The target was a CHAD domain-containing protein from Desulfosarcina ovata subsp. sediminis.

Target sequence: MATDEITETRQRLRQLSSLSKQSWIDKKLRADLHEMRFRKAIKLALLMLQRRLESGVDGPFDPVISRKLDAISVLLND

Starting antibody Fv, numbered sequentially along each chain: VH: QVQLVQSGAEVKKPGASVKVSCKASGYTFILYRIHWVRQAPGQRPEWMGWINPIDGNTKYSQKFQDRVNLTRDTSASTVFMELINLRFEDTAIYYCIRYSTSMPWGQGTLVTVSS VL: EIVLTQSPLSLPVTLGQPASISCRSSQDLTDSKGNILLNWFQQRPGQSPRRLIYKATNRVSGVPDRFSGSGSGTDFTLRISRVEAEDIGVYYCMQDLQEPWTFGQGTRLEIK

This is the structural model for those sequences.
Amino acid sequence: MATDEITETRQRLRQLSSLSKQSWIDKKLRADLHEMRFRKAIKLALLMLQRRLESGVDGPFDPVISRKLDAISVLLND
Amino acid sequence: QVQLVQSGAEVKKPGASVKVSCKASGYTFILYRIHWVRQAPGQRPEWMGWINPIDGNTKYSQKFQDRVNLTRDTSASTVFMELINLRFEDTAIYYCIRYSTSMPWGQGTLVTVSS
Amino acid sequence: EIVLTQSPLSLPVTLGQPASISCRSSQDLTDSKGNILLNWFQQRPGQSPRRLIYKATNRVSGVPDRFSGSGSGTDFTLRISRVEAEDIGVYYCMQDLQEPWTFGQGTRLEIK
Repeated sequence: MATDEITETRQRLRQLSSLSKQSWIDKKLRADLHEMRFRKAIKLALLMLQRRLESGVDGPFDPVISRKLDAISVLLND
Repeated sequence: QVQLVQSGAEVKKPGASVKVSCKASGYTFILYRIHWVRQAPGQRPEWMGWINPIDGNTKYSQKFQDRVNLTRDTSASTVFMELINLRFEDTAIYYCIRYSTSMPWGQGTLVTVSS
Repeated sequence: EIVLTQSPLSLPVTLGQPASISCRSSQDLTDSKGNILLNWFQQRPGQSPRRLIYKATNRVSGVPDRFSGSGSGTDFTLRISRVEAEDIGVYYCMQDLQEPWTFGQGTRLEIK
């Protein structure tokens, strides 16, 4: 039984949120955790949009918006 | 219009590997997963796996898990399917598919494994 | 994995007459939301397959209305109300309820 990507990403985001609240982490680690949470939140939004588009009618195509979304994905993955 | 354009036909010897490209256009590349299916002569199509362009995550059929590798290059809107340790029974047309309601297929890439 | 069995495997027809293709599944293809994840594809000679029907009964945009899908549970039918010359090819049912996707054997539609 495979856990889907949305469920896994939500779970990971909750774990990062809980860790970022711990009093023992220093400022640098807290900043790193905030960046990781931000990246995961964007990934989650993209996965949710993807699921909606795959199961429904094809969405409108705007080359400018499309290129920006592709650029965001590249940045998320290095 | 949505297009999936695949690289050209390949002739390979047993034991070699092949890498087929699939260039996507006319839609937002990361918003749809790409599946790979092959069709051997006279046979029904056979599912190989998918790649999610968002993060490069993959899932493979158990039959191919040890021999197939899917990758993508988002800046080029391209996915790649590599199949290693080729056998005669790997002779087939290989297709990339954008998973969506319209479900467009690439034109296919014939891979012939011959000694 | 889910096995799909088509019949007939070869279907000679006369132009202008109806055609029907059957597909049976080894298990129910209904998902938790009530969608029936059975598809029909057409593969014309020398071309890539093309999706005709999704969720058992819905035509993909651009598919002629002479094509229709029906069925539920494990028994499904593709109908062509009036066969045209361009309909020659092989027809596959396919399920995307679970991975691996699986296809039927194909039904070759030929003109008598």

All structures and binding outcomes were computed rather than measured.

The first trial combined heavy-chain G26T, I30L and L31F, all in CDR-H1, and fell far short of the starting design in silico. Heavy-chain Gly26 had only grazed target Phe61, whereas Ile30 and Leu31 had covered a hydrophobic patch formed by target Leu46, Leu49, Leu53 and Leu69. The variant could not be placed reliably, so any disruption of that fit remained conjecture.

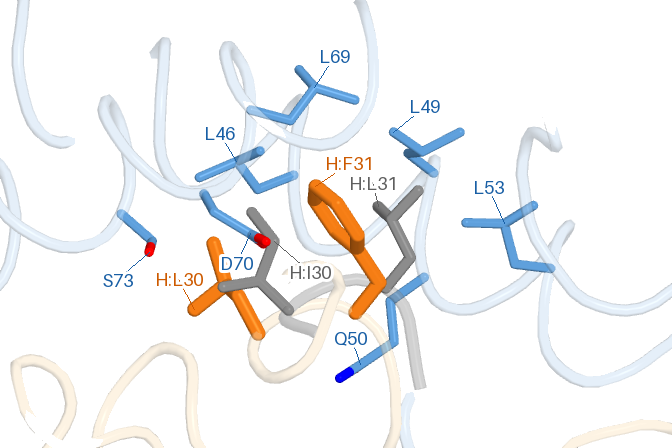
Heavy-chain L31F and I30L, with old side chains in gray, new ones in orange, and target residues including Leu46, Leu49, Leu53 and Leu69 in blue. Here and below, any dashes link polar atoms that lie close in one sampled model; the text goes by what most predictions agree on, which may be fewer bonds.

Heavy-chain Y27I with I30M was predicted to be very harmful. Tyr27 had made only marginal contact with target Phe61 and Ser66, and no dependable complex emerged. Both failed variants had replaced heavy-chain Ile30, suggesting, without proving, that its branched shape suited the surface around target Leu46 and Leu69.

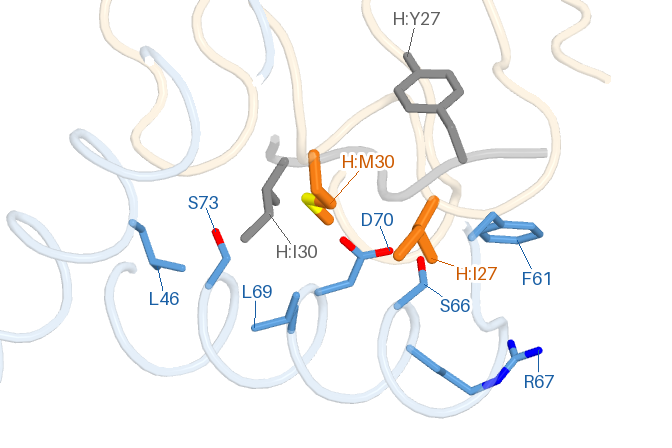
Heavy-chain I30M and Y27I, overlaid on the earlier pose, near target Leu46, Phe61, Ser66 and Leu69.

Heavy-chain I54L and D55S in CDR-H2, together with T101V in CDR-H3, outperformed the starting design in silico and were carried forward. Leu54 kept the contacts with target Leu46 and Leu47. Ser55 gave up a salt bridge to target Lys43, but replaced a like-charge approach to target Glu5 with a hydrogen bond. Val101 rested against target Gly56, where threonine had hydrogen-bonded to the backbone. Relief of charge repulsion plausibly helped, although no edit was tested alone.

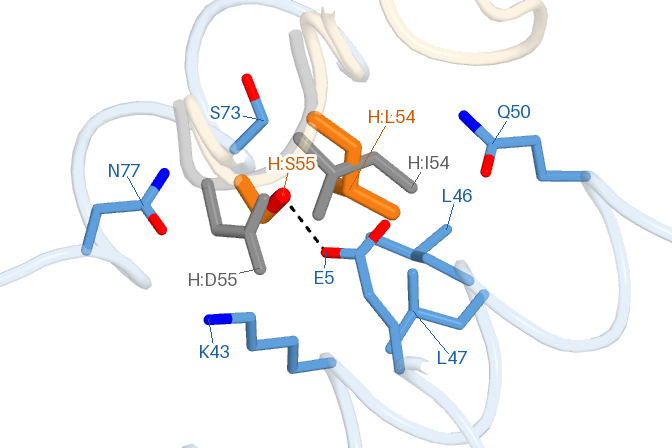
Heavy-chain I54L and D55S beside target Glu5, Lys43, Leu46 and Leu47.

The next trial, heavy-chain L31F, R98Y and V101L, severely underperformed the best design so far in silico. It removed the charge that had paired Arg98 with target Asp58, and enlarged the side chains facing target Leu49, Leu53 and Gly56. The resulting pose was too uncertain to distinguish lost attraction from crowding.

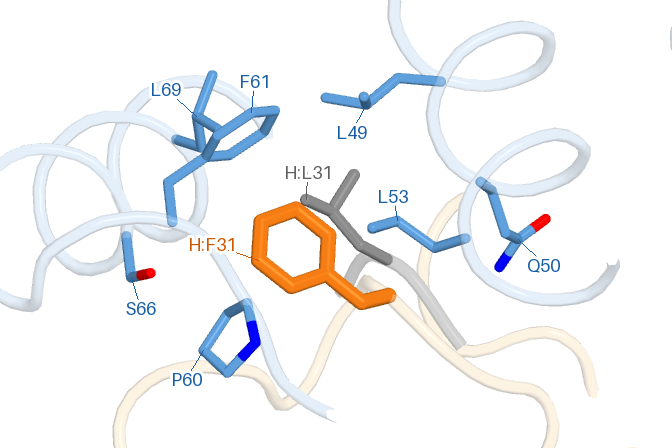
Heavy-chain L31F among target Leu49, Gln50, Leu53 and Leu69.

Heavy-chain Y99I, in CDR-H3, was predicted to be harmless but brought no advantage and was not kept. Isoleucine lay against target Glu54 as tyrosine had, and heavy-chain Ile30 and Val101 gained contacts. The aromatic ring therefore appeared dispensable.

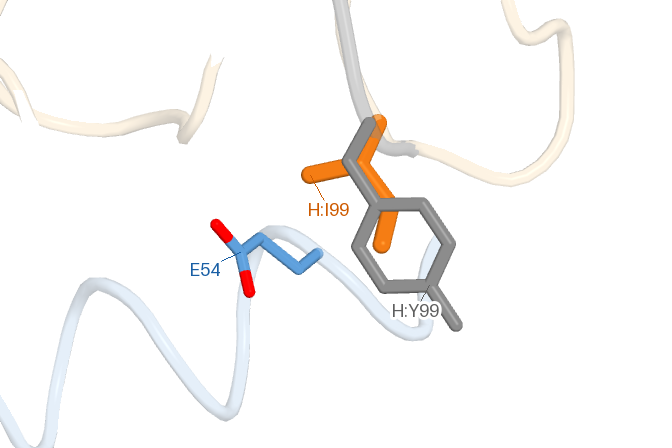
Heavy-chain Y99I next to target Glu54.

Together, heavy-chain G26A, S55I and N57I underperformed in silico. Ala26, like glycine, hardly reached target Phe61. Ile55 leaned on target Glu5, Lys43 and Leu47, but both hydrogen bonds from Ser55 and Asn57 to Glu5 disappeared. Surrounding a carboxylate with nonpolar groups probably cost more than the extra packing returned.

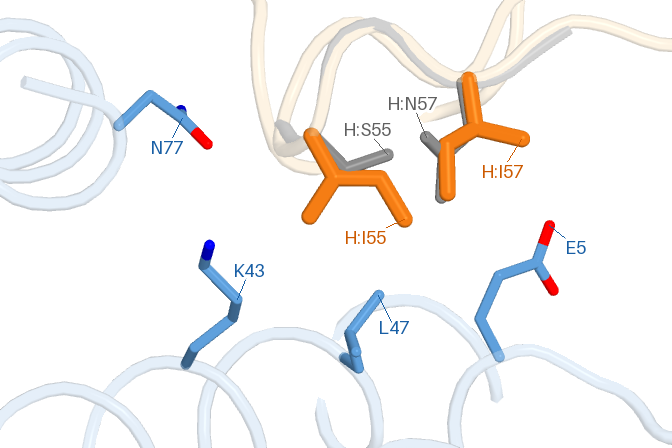
Heavy-chain S55I and N57I near target Glu5, Lys43 and Leu47.

The single CDR-H1 edit heavy-chain Y32H was predicted to be helpful and joined the best design so far. Tyrosine had touched target Leu53 and Glu54, whereas histidine retained only Leu53. Meanwhile, heavy-chain Leu31 gained contact with target Gln50, and Val101 with target Val57. The smaller ring may have let the neighboring residues settle closer.

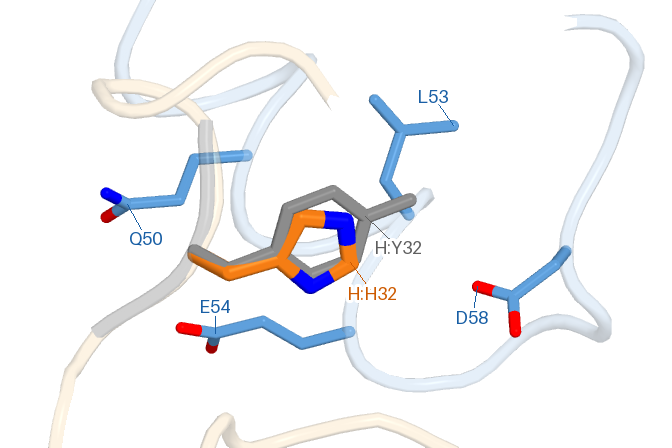
Heavy-chain Y32H with target Gln50, Leu53 and Glu54.

A large predicted loss followed heavy-chain T28K and S55H. Lys28, in CDR-H1, formed a salt bridge with target Asp70 but abandoned threonine's contacts with target Ser66 and Leu69. His55 preserved the hydrogen bond to target Glu5 and reached Lys43. The pose shifted, and heavy-chain Ile30 and Leu31 lost contacts, so the new ion pair apparently did not compensate for a poorer overall fit.

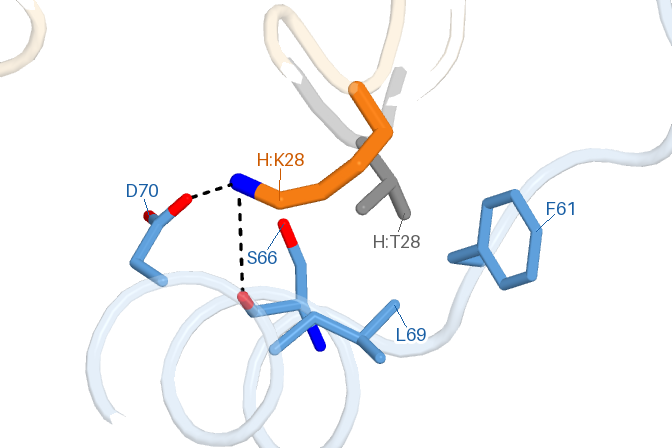
Heavy-chain T28K near target Ser66, Leu69 and Asp70.

On its own, heavy-chain R33Y in CDR-H1 underperformed by a wide margin in silico. Arginine had held target Glu54 through a salt bridge, a backbone hydrogen bond and packing. Tyrosine instead engaged target Met1, Ala2, Glu5 and Gln50, while heavy-chain residues 30 to 32 each lost a contact. The pairing with Glu54 thus seemed to anchor the loop.

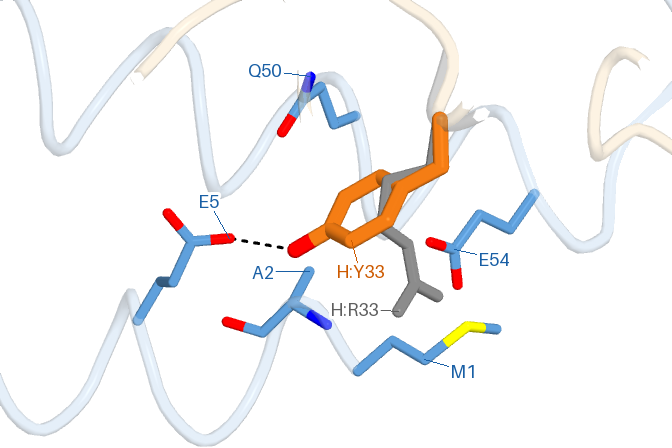
Heavy-chain R33Y with target Met1, Ala2, Glu5, Gln50 and Glu54.

With heavy-chain G26Y and T28Y, the variant outperformed the best design so far in silico and replaced it. Tyr26 remained peripheral, just brushing target Phe61. Tyr28 spread across target Phe61, Ile65, Ser66 and Leu69, and exchanged threonine's hydrogen bond to Ser66 for one to the Asp62 backbone. Heavy-chain Leu31 gained target Leu69, while Ile30 lost Asp70. An aromatic ring with a polar tip suited this largely nonpolar surface, making Tyr28 the likelier contributor, though its effect was not isolated.

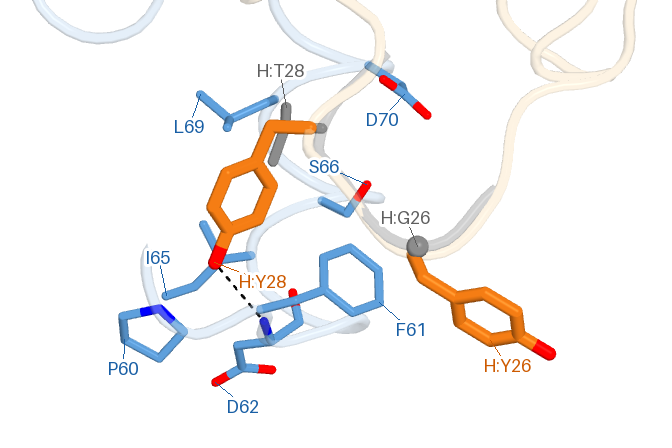
Heavy-chain T28Y and G26Y beside target Phe61, Asp62, Ile65, Ser66 and Leu69.

Heavy-chain Y27E plus V101I proved strongly harmful in the predictions. Glu27 scarcely met the target. Valine had contacted target Gly56 and Val57, with a backbone-to-backbone hydrogen bond to Gly56, but Ile101 touched Ser55 instead. The binder shifted, pulling heavy-chain Tyr28 off target Ile65 and Leu69. Either extra bulk against the target loop or the new charge in CDR-H1 could have caused the movement.

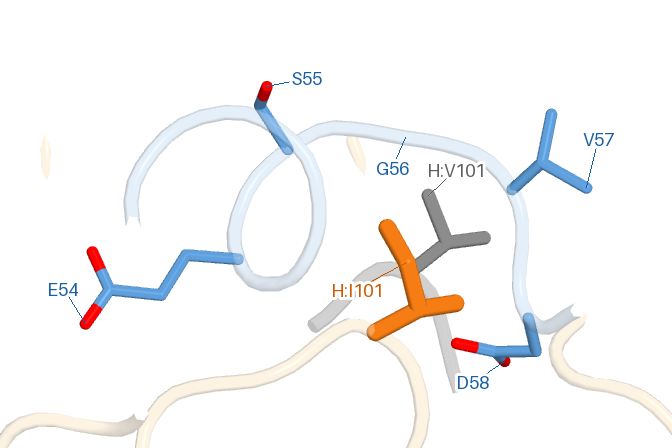
Heavy-chain V101I against target Ser55, Gly56 and Val57.

Pairing heavy-chain H32D with N57Y led to marked underperformance in silico. His32 had contacted target Leu53, and Asn57 target Glu5. An aspartate near Leu53 and the acidic Glu54 might have been unfavorable, but no credible pose was available to check this.

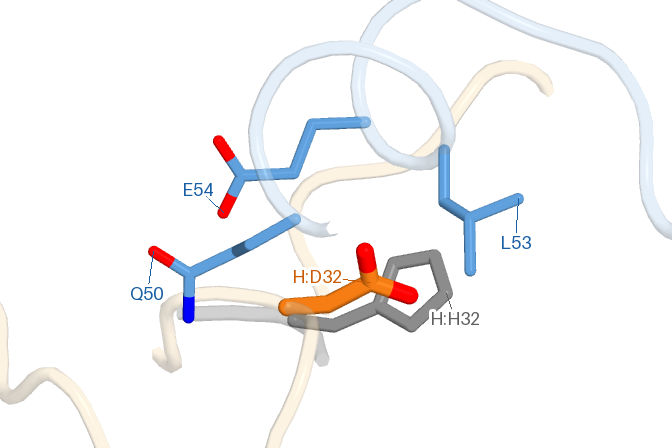
Heavy-chain H32D, overlaid on the earlier pose, near target Gln50, Leu53 and Glu54.

Heavy-chain R98N alone was predicted to be highly harmful. The shorter, neutral asparagine could not reproduce the salt bridge to target Asp58, and the binding mode became uncertain. Along with the earlier variant containing R98Y, this pointed to a need for arginine's charge or reach.

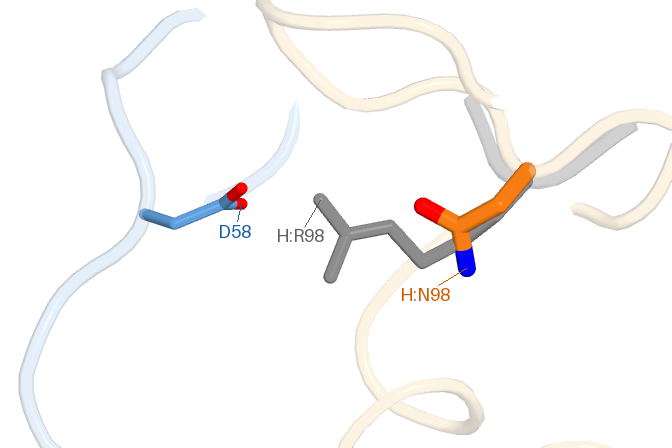
Heavy-chain R98N, overlaid on the earlier pose, opposite target Asp58.

The combination of heavy-chain Y28G, S55K and S100H greatly underperformed in silico. Glycine removed the ring covering target Phe61, Ile65 and Leu69, lysine replaced a hydrogen-bond partner of target Glu5, and histidine added bulk where Ser100 had skimmed target Glu54 and Asp58. Without a trustworthy complex, their effects could not be separated.

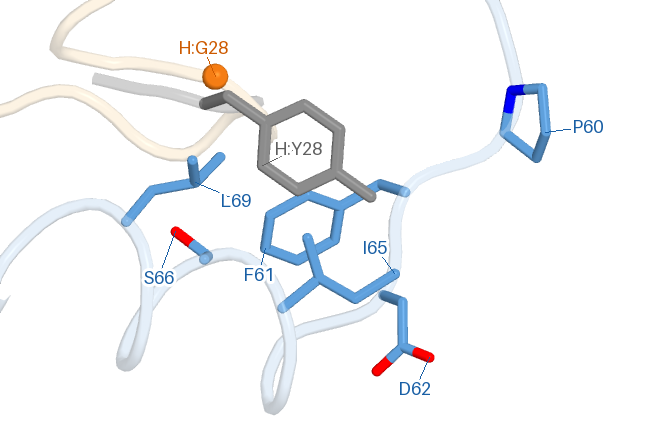
Heavy-chain Y28G, overlaid on the earlier pose, by target Phe61, Asp62, Ile65 and Leu69.

Heavy-chain Y28N with R33Y was predicted to do substantial harm. The edits removed both the aromatic cover near target Phe61 and the charge facing target Glu54, and no reliable placement resulted. R33Y had already been damaging alone, so the cost of Asn28 remained unknown.

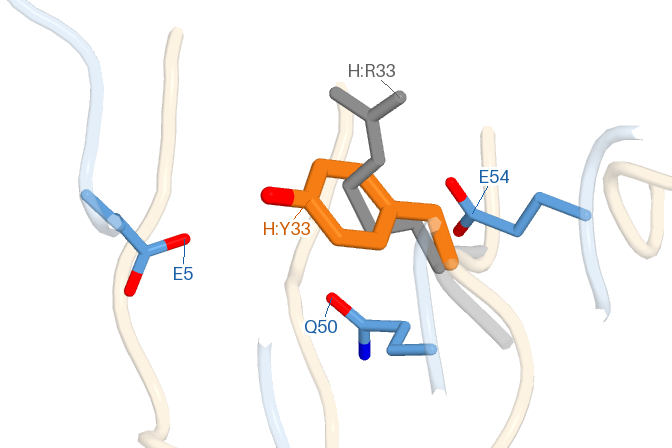
Heavy-chain R33Y, overlaid on the earlier pose, near target Glu5, Gln50 and Glu54.

The best design overall carried heavy-chain G26Y, T28Y, Y32H, I54L, D55S and T101V, with no light-chain edits. It far outperformed the starting design in silico, and its interface was modelled with confidence.

Final sequence: VH: QVQLVQSGAEVKKPGASVKVSCKASYYYFILHRIHWVRQAPGQRPEWMGWINPLSGNTKYSQKFQDRVNLTRDTSASTVFMELINLRFEDTAIYYCIRYSVSMPWGQGTLVTVSS VL: EIVLTQSPLSLPVTLGQPASISCRSSQDLTDSKGNILLNWFQQRPGQSPRRLIYKATNRVSGVPDRFSGSGSGTDFTLRISRVEAEDIGVYYCMQDLQEPWTFGQGTRLEIK

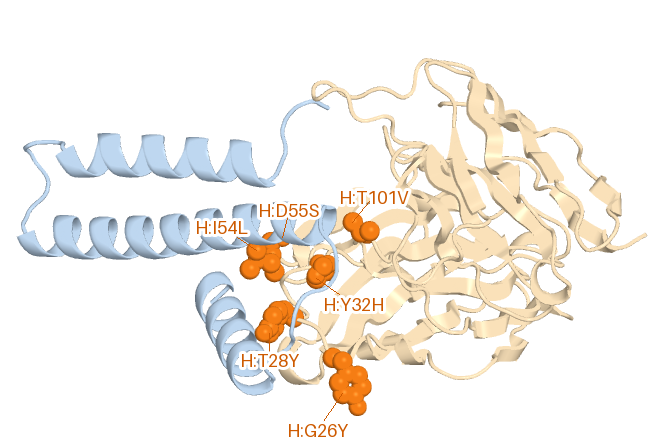
The final complex, with the target in pale blue, the binder in pale orange and side chains that differ from the start as orange spheres.

Overall, the predictions favored a heavy-chain interface with a hydrophobic center held by two salt bridges. The clearest preferences were for heavy-chain Arg33 against target Glu54 and Arg98 against target Asp58. The target's nonpolar helical surface, from Leu46 to Leu69, was best covered by tyrosine at heavy-chain position 28, aliphatic residues at 30, 31 and 54, and histidine rather than tyrosine at 32. Target Glu5 was best met by small, neutral polar residues at heavy-chain positions 52, 55 and 57, and the target loop at Gly56 by valine at 101. Heavy-chain position 99 accepted tyrosine or isoleucine.

The predictions argued most firmly against replacing either arginine. On weaker evidence from combined edits, they also disfavored acidic or nonpolar side chains beside target Glu5, bulkier residues at heavy-chain positions 31 and 101, and replacement of heavy-chain Ile30 or Tyr28.